Scientist: The target is a DUF1488 domain-containing protein from Betaproteobacteria, possibly just one domain of it. Its sequence is: MQIIFPKQSAIDPDTMGVAFPVEVDGVRRRVLISTEALEDHFGGDHNPDKKSVFEANRHIIEAKARQIIESGAQGDVLLRTAMF

The starting design is a 94-residue minibinder: SNFELFLDEDDEEEYEELLEEGEDSLKRTYKFLKGKGESDEEIEIFLDIVKENMVEDLKERFKKAPEEDKEVLKEMEEEFEKILEEVIEKLMSQ

Where is the site?

Colleague: It spans the target's helical residues H41, F42, H59, I60, E62, A63, K64, R66 and Q67, and loop residues including I4, F5, K7 and F84. The binder faces it with its second and third helices. All structures and outcomes here come from computation, not measurement.

Scientist: Take the binder mutant with E to D at position 52 and N to Y at position 53, both in helix 3.

Colleague: Computed binding goes down sharply, and no reliable pose emerges. In the starting design, E52 forms a salt bridge with target R66, while N53 hydrogen-bonds to R66 and rests against target F5. Tyrosine may be too bulky there, but the two effects can't be separated.

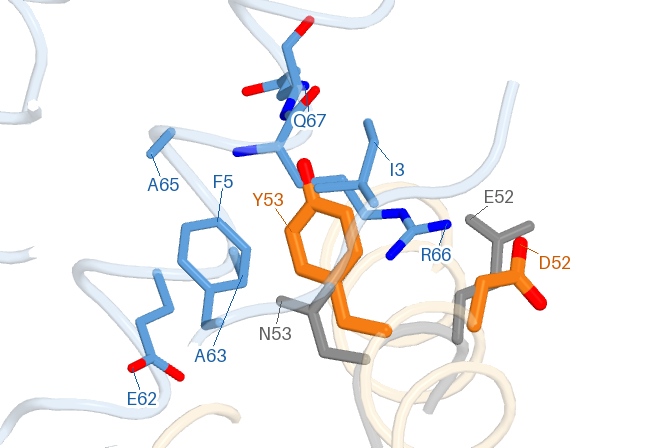
N to Y at 53 and E to D at 52, overlaid on the earlier pose near target F5 and R66, with old side chains gray, new ones orange and target residues blue. The close-ups each come from a single predicted structure, whose polar contacts are dashed; the text goes by what most predictions agree on, which may be fewer bonds.

Scientist: What about N to G at position 53 alone?

Colleague: That is predicted to impair binding severely. Glycine only grazes target R66, giving up the hydrogen bond and the packing on target F5. Having no side chain, it may also loosen the helix.

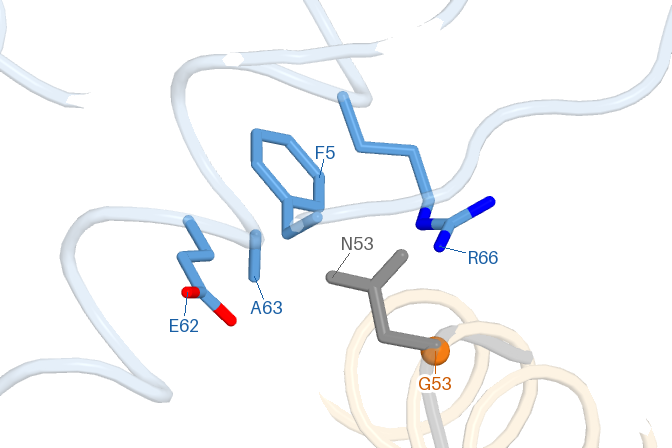
N to G at 53, with target F5 and R66.

Scientist: And T to I at position 29, in helix 2?

Colleague: The modelled interface deteriorates badly, leaving no trustworthy placement. T29 nestles against target I60. Isoleucine might seem a natural partner for it, but perhaps the space is too tight, or the threonine hydroxyl matters.

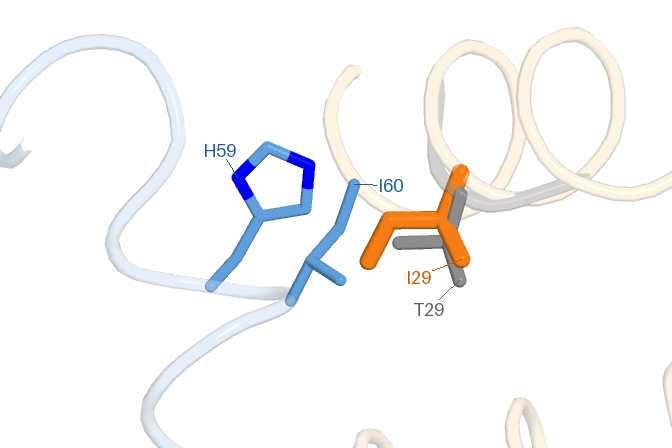
T to I at 29, overlaid on the earlier pose beside target H59 and I60.

Scientist: How does E to P at position 56 fare?

Colleague: Computed binding goes down. E56 only brushes target Q2, I3, I4 and R66, and proline keeps no lasting contact. Since proline lacks the backbone NH for helical hydrogen bonding, it probably disturbs helix 3.

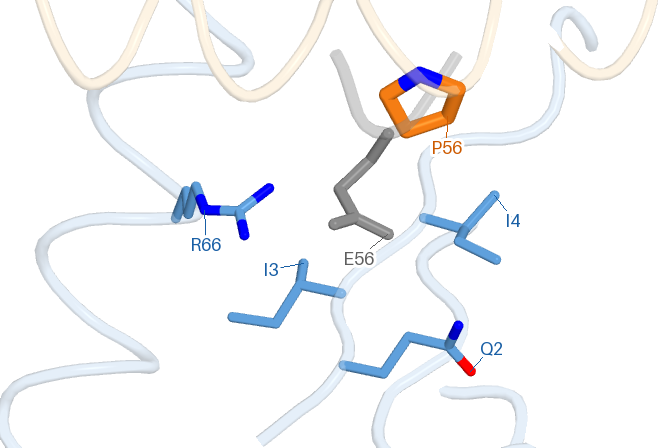
E to P at 56, with target Q2, I3, I4 and R66.

Scientist: What does E to K at position 52 do?

Colleague: The modelled interface improves, and this mutant becomes the running best. Glutamate pairs with target R66 but also lies near the negative target E70. Lysine gives up that salt bridge and packs along R66 instead. Relieving the repulsion from E70 plausibly outweighs the loss.

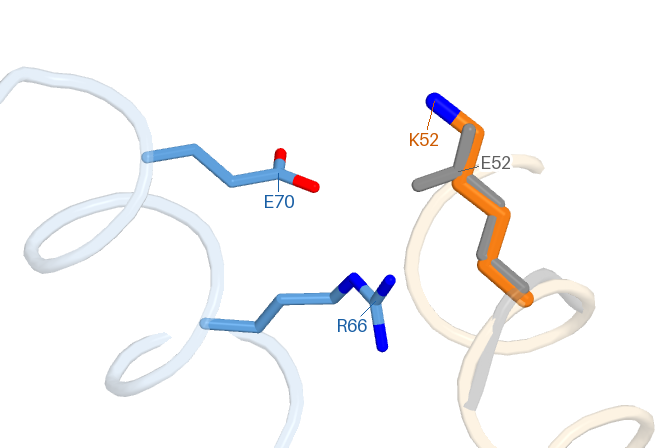
E to K at 52, with target R66 and E70.

Scientist: From there, take F to L at position 32 with K to L at position 52.

Colleague: The pair is predicted to impair binding heavily, and the pose becomes uncertain. In the running best, F32 on helix 2 lies against target H41, F42 and I60, and K52 against target R66. Losing either the ring or the charge could be responsible.

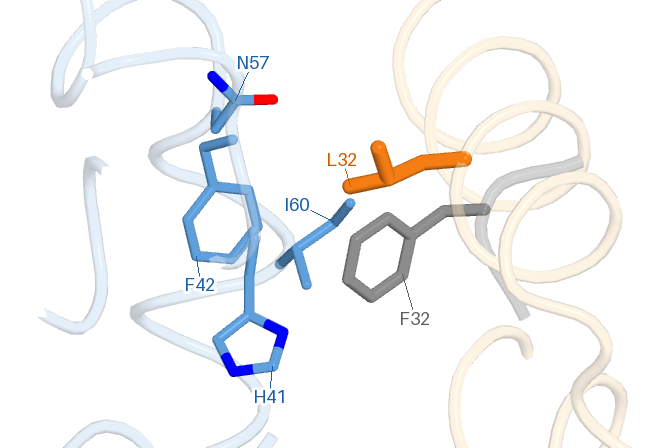
F to L at 32, with target H41, F42 and I60.

Scientist: What happens with K to L at position 36, in helix 2?

Colleague: Computed binding goes down steeply. K36 hydrogen-bonds to target H41 and the backbone of target F84, and also packs against F84. Leucine hardly reaches either, suggesting that this spot needs both lysine's length and its amino group.

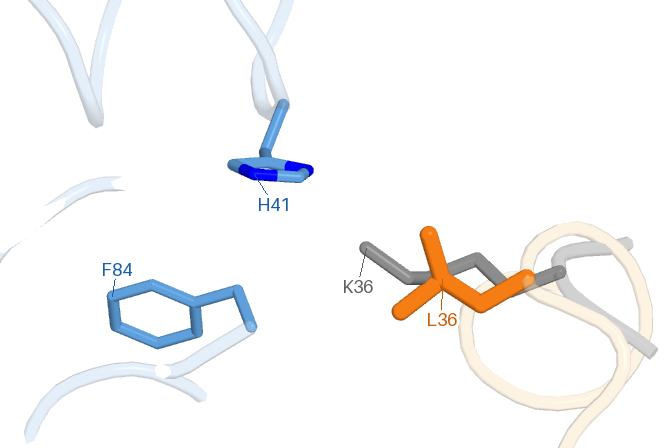
K to L at 36, with target H41 and F84.

Scientist: And F to L at position 32 by itself?

Colleague: Even alone, it makes the modelled interface deteriorate greatly. Leucine still meets target F42 and I60 but loses H41, and binder contacts around target H59 rearrange. A broad, flat ring seems to span this patch better.

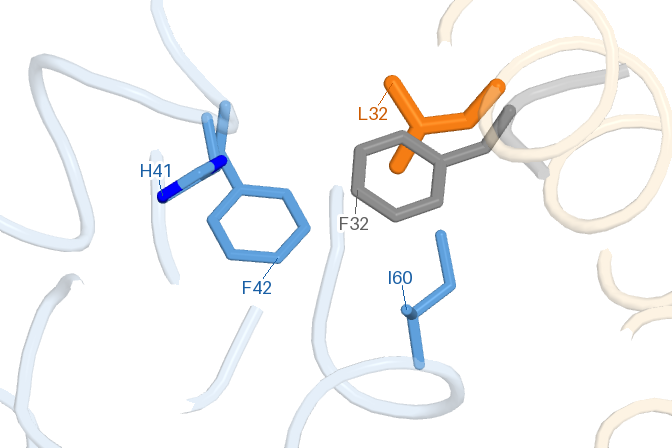
F to L at 32, beside target H41, F42 and I60.

Scientist: Consider E to P at position 21 with N to F at position 53.

Colleague: Computed binding goes far down, with no dependable pose. E21 has no persistent target contact in the running best, but proline could distort helix 2. Phenylalanine cannot reproduce N53's hydrogen bond to target R66. Either could explain the result.

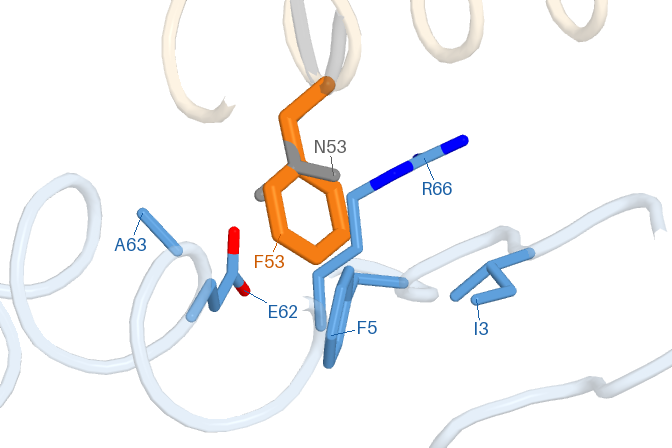
N to F at 53, overlaid on the earlier pose near target F5, E62 and R66.

Scientist: How about R to N at position 28 and M to L at position 54?

Colleague: Together they are predicted to improve binding, and both join the running best. R28 on helix 2 leans on target H59, a contact asparagine drops. Neither residue at 54, on helix 3, steadily touches the target. Binder N53 gains packing against target R66, so the helices may settle better, but neither substitution can be credited alone.

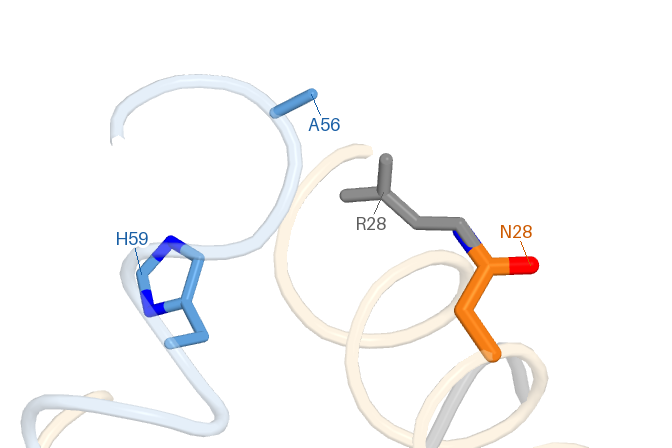
R to N at 28, with target A56 and H59.

Scientist: What if F to L at position 32 is combined with K to L at position 36?

Colleague: The modelled interface deteriorates drastically, and the binder finds no convincing position. F32 and K36 both engage target H41, and each substitution is already costly alone. Together they probably undo helix 2's hold on that patch.

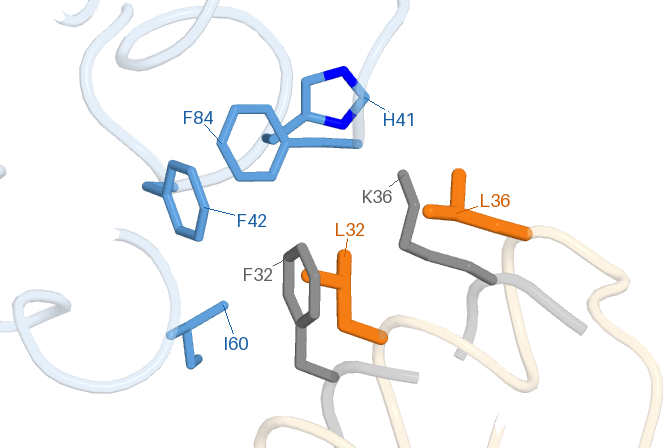
F to L at 32 and K to L at 36, with target H41, F42, I60 and F84.

Scientist: And K to L at position 36 with N to G at position 53?

Colleague: This mutant is predicted to impair binding profoundly, again without a reliable pose. It removes the groups that hydrogen-bond to target H41 and F84 from one helix and to target R66 from the other, consistent with the single substitutions.

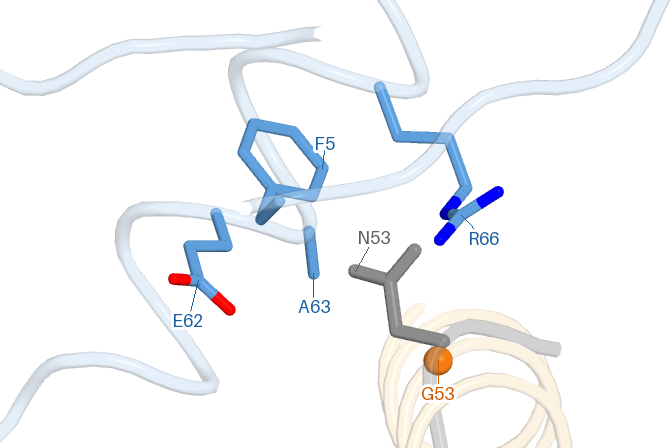
N to G at 53, with target F5, E62, A63 and R66.

Scientist: What comes of K to R at position 52 and E to K at position 60?

Colleague: Computed binding goes down. In the running best, K52 packs against target R66 and now forms a salt bridge with target E70. Arginine keeps the bridge but puts its positive charge near R66, while binder N53 loses its packing there. At 60, also on helix 3, both side chains rest on target I4. Repulsion from R66 is a plausible cause, though the charge reversal at 60 may contribute.

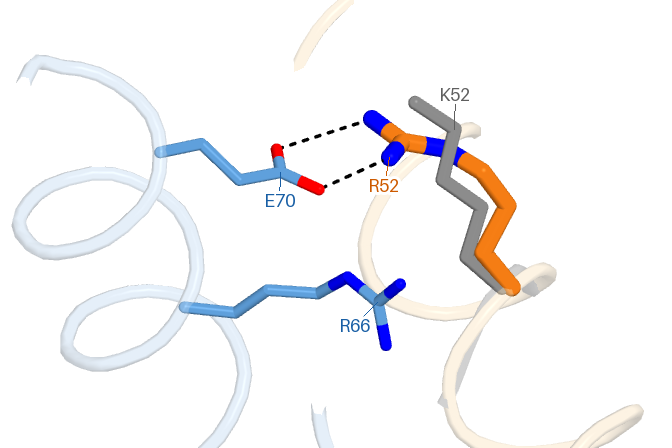
K to R at 52, with target R66 and E70.

Scientist: How does A to L at position 65, in a binder loop, turn out?

Colleague: The modelled interface deteriorates. Neither residue maintains contact with the target, although binder N53 stops packing on target R66. The effect is presumably indirect, and the contacts don't reveal how it arises.

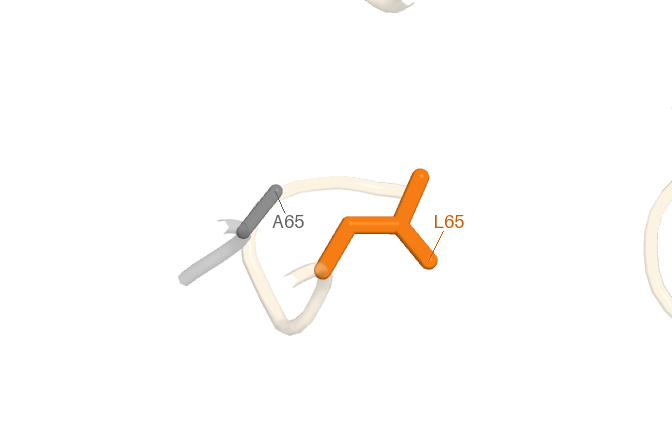
A to L at 65, with no target residue near enough to draw.

Scientist: Take L to V at position 54 and D to N at position 57, both in helix 3.

Colleague: They are predicted to impair binding. D57 forms a salt bridge with target K7, which neutral asparagine only skims. Position 54 still has no regular target contact, but valine suits helices less well than leucine, so the lost charge may not be the whole explanation.

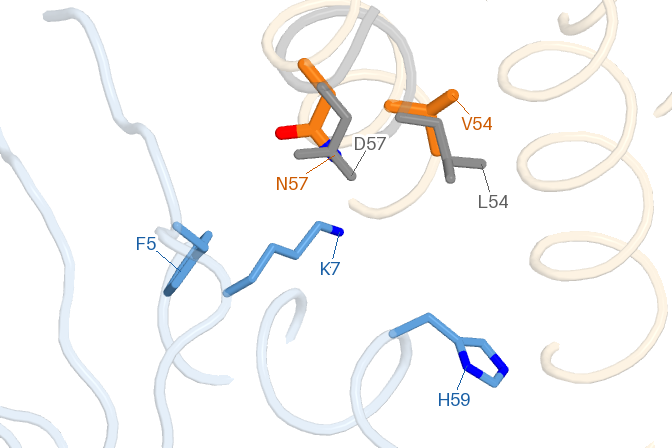
D to N at 57 and L to V at 54, with target F5, K7 and H59.

Scientist: What about D to Q at position 11 and S to A at position 25, in helix 2?

Colleague: Computed binding goes up, and the running best takes both. Neither residue at 11 holds a target contact, while alanine at 25 sits against target H59, as serine does. Binder E21 now packs on H59 and hydrogen-bonds to it, although K52 loses its bridge to target E70. Both new residues favor helices, which may help, but their shares are unknown.

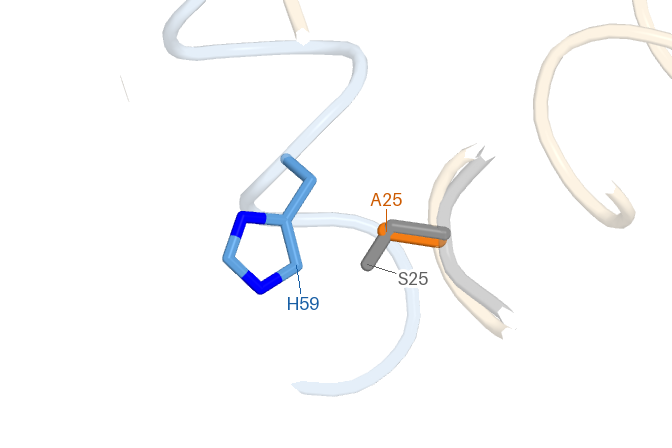
S to A at 25, with target H59.

Scientist: And F to M at position 32?

Colleague: Computed binding goes down. Like leucine, methionine keeps target F42 and I60 but misses H41, and binder K36 also loses its packing on H41. Binder D57 comes near the like-charged target E62. Being hydrophobic is apparently not enough at 32.

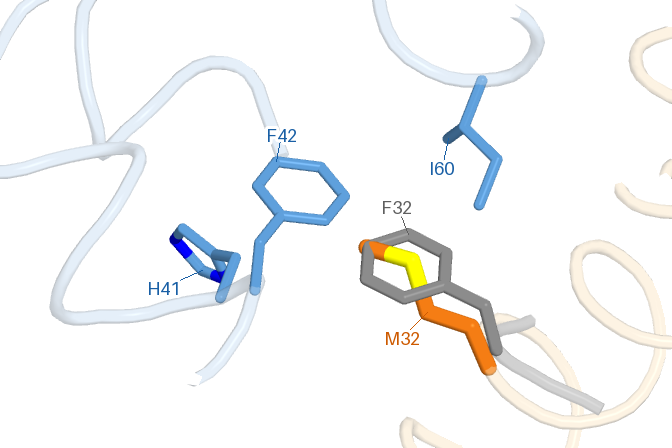
F to M at 32, with target H41, F42 and I60.

Scientist: What do L to E at position 5 and E to K at position 20 do?

Colleague: The modelled interface is essentially unchanged, so the running best stays. These positions, in helices 1 and 2 respectively, have no sustained target contact before or after, which may explain the tolerance.

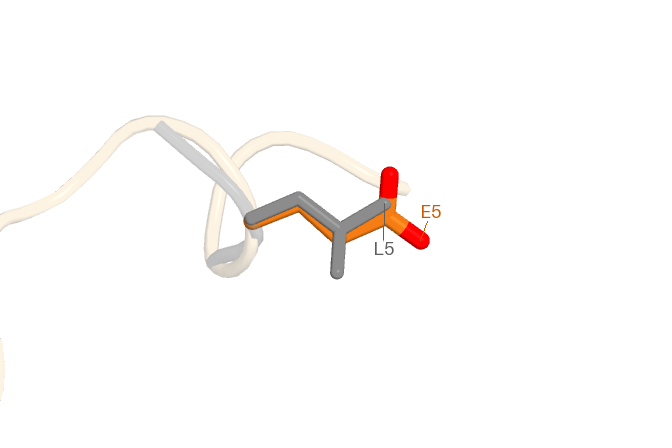
L to E at 5, with no target residue within drawing range.

Scientist: How about I to R at position 49, in helix 3?

Colleague: It is predicted to impair binding dramatically, and no credible pose remains. I49 fits against target A63, R66 and Q67. Arginine would put a long, positive side chain beside R66, likely bringing both crowding and repulsion.

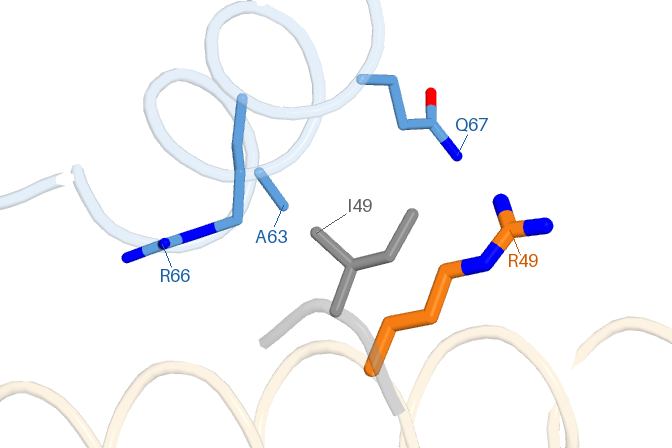
I to R at 49, with target A63, R66 and Q67.

Scientist: Which design is best overall?

Colleague: The one carrying D to Q at 11, S to A at 25, R to N at 28, E to K at 52 and M to L at 54. Its modelled interface is confidently placed and greatly improved over the start. Its sequence is: SNFELFLDEDQEEEYEELLEEGEDALKNTYKFLKGKGESDEEIEIFLDIVKKNLVEDLKERFKKAPEEDKEVLKEMEEEFEKILEEVIEKLMSQ

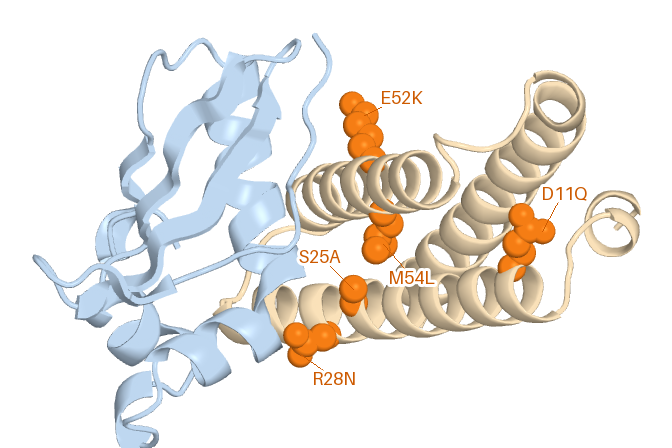
The whole final complex, with the target pale blue, the binder pale orange and side chains differing from the start as orange spheres.

Scientist: So what does this target want from a binder?

Colleague: On binder helix 2, the predictions favor aromatic F32 across target H41, F42 and I60, compact T29 against target I60, and a long hydrogen-bond donor, K36, reaching target H41 and F84. Binder E21 and A25 cover target H59, though their individual value is unresolved.

On helix 3, they favor hydrophobic I49 against target A63, R66 and Q67, small, polar N53 at target F5 and R66, and lysine over glutamate at 52. They also suggest keeping acidic D57 opposite target K7. Binder F46 lies across target I60, A63, K64 and Q67 but is never varied, and binder E60 rests on target I4.

They argue against leucine or methionine at 32, leucine at 36, isoleucine at 29, arginine at 49, glycine and probably aromatics at 53, and proline within the contacting helices.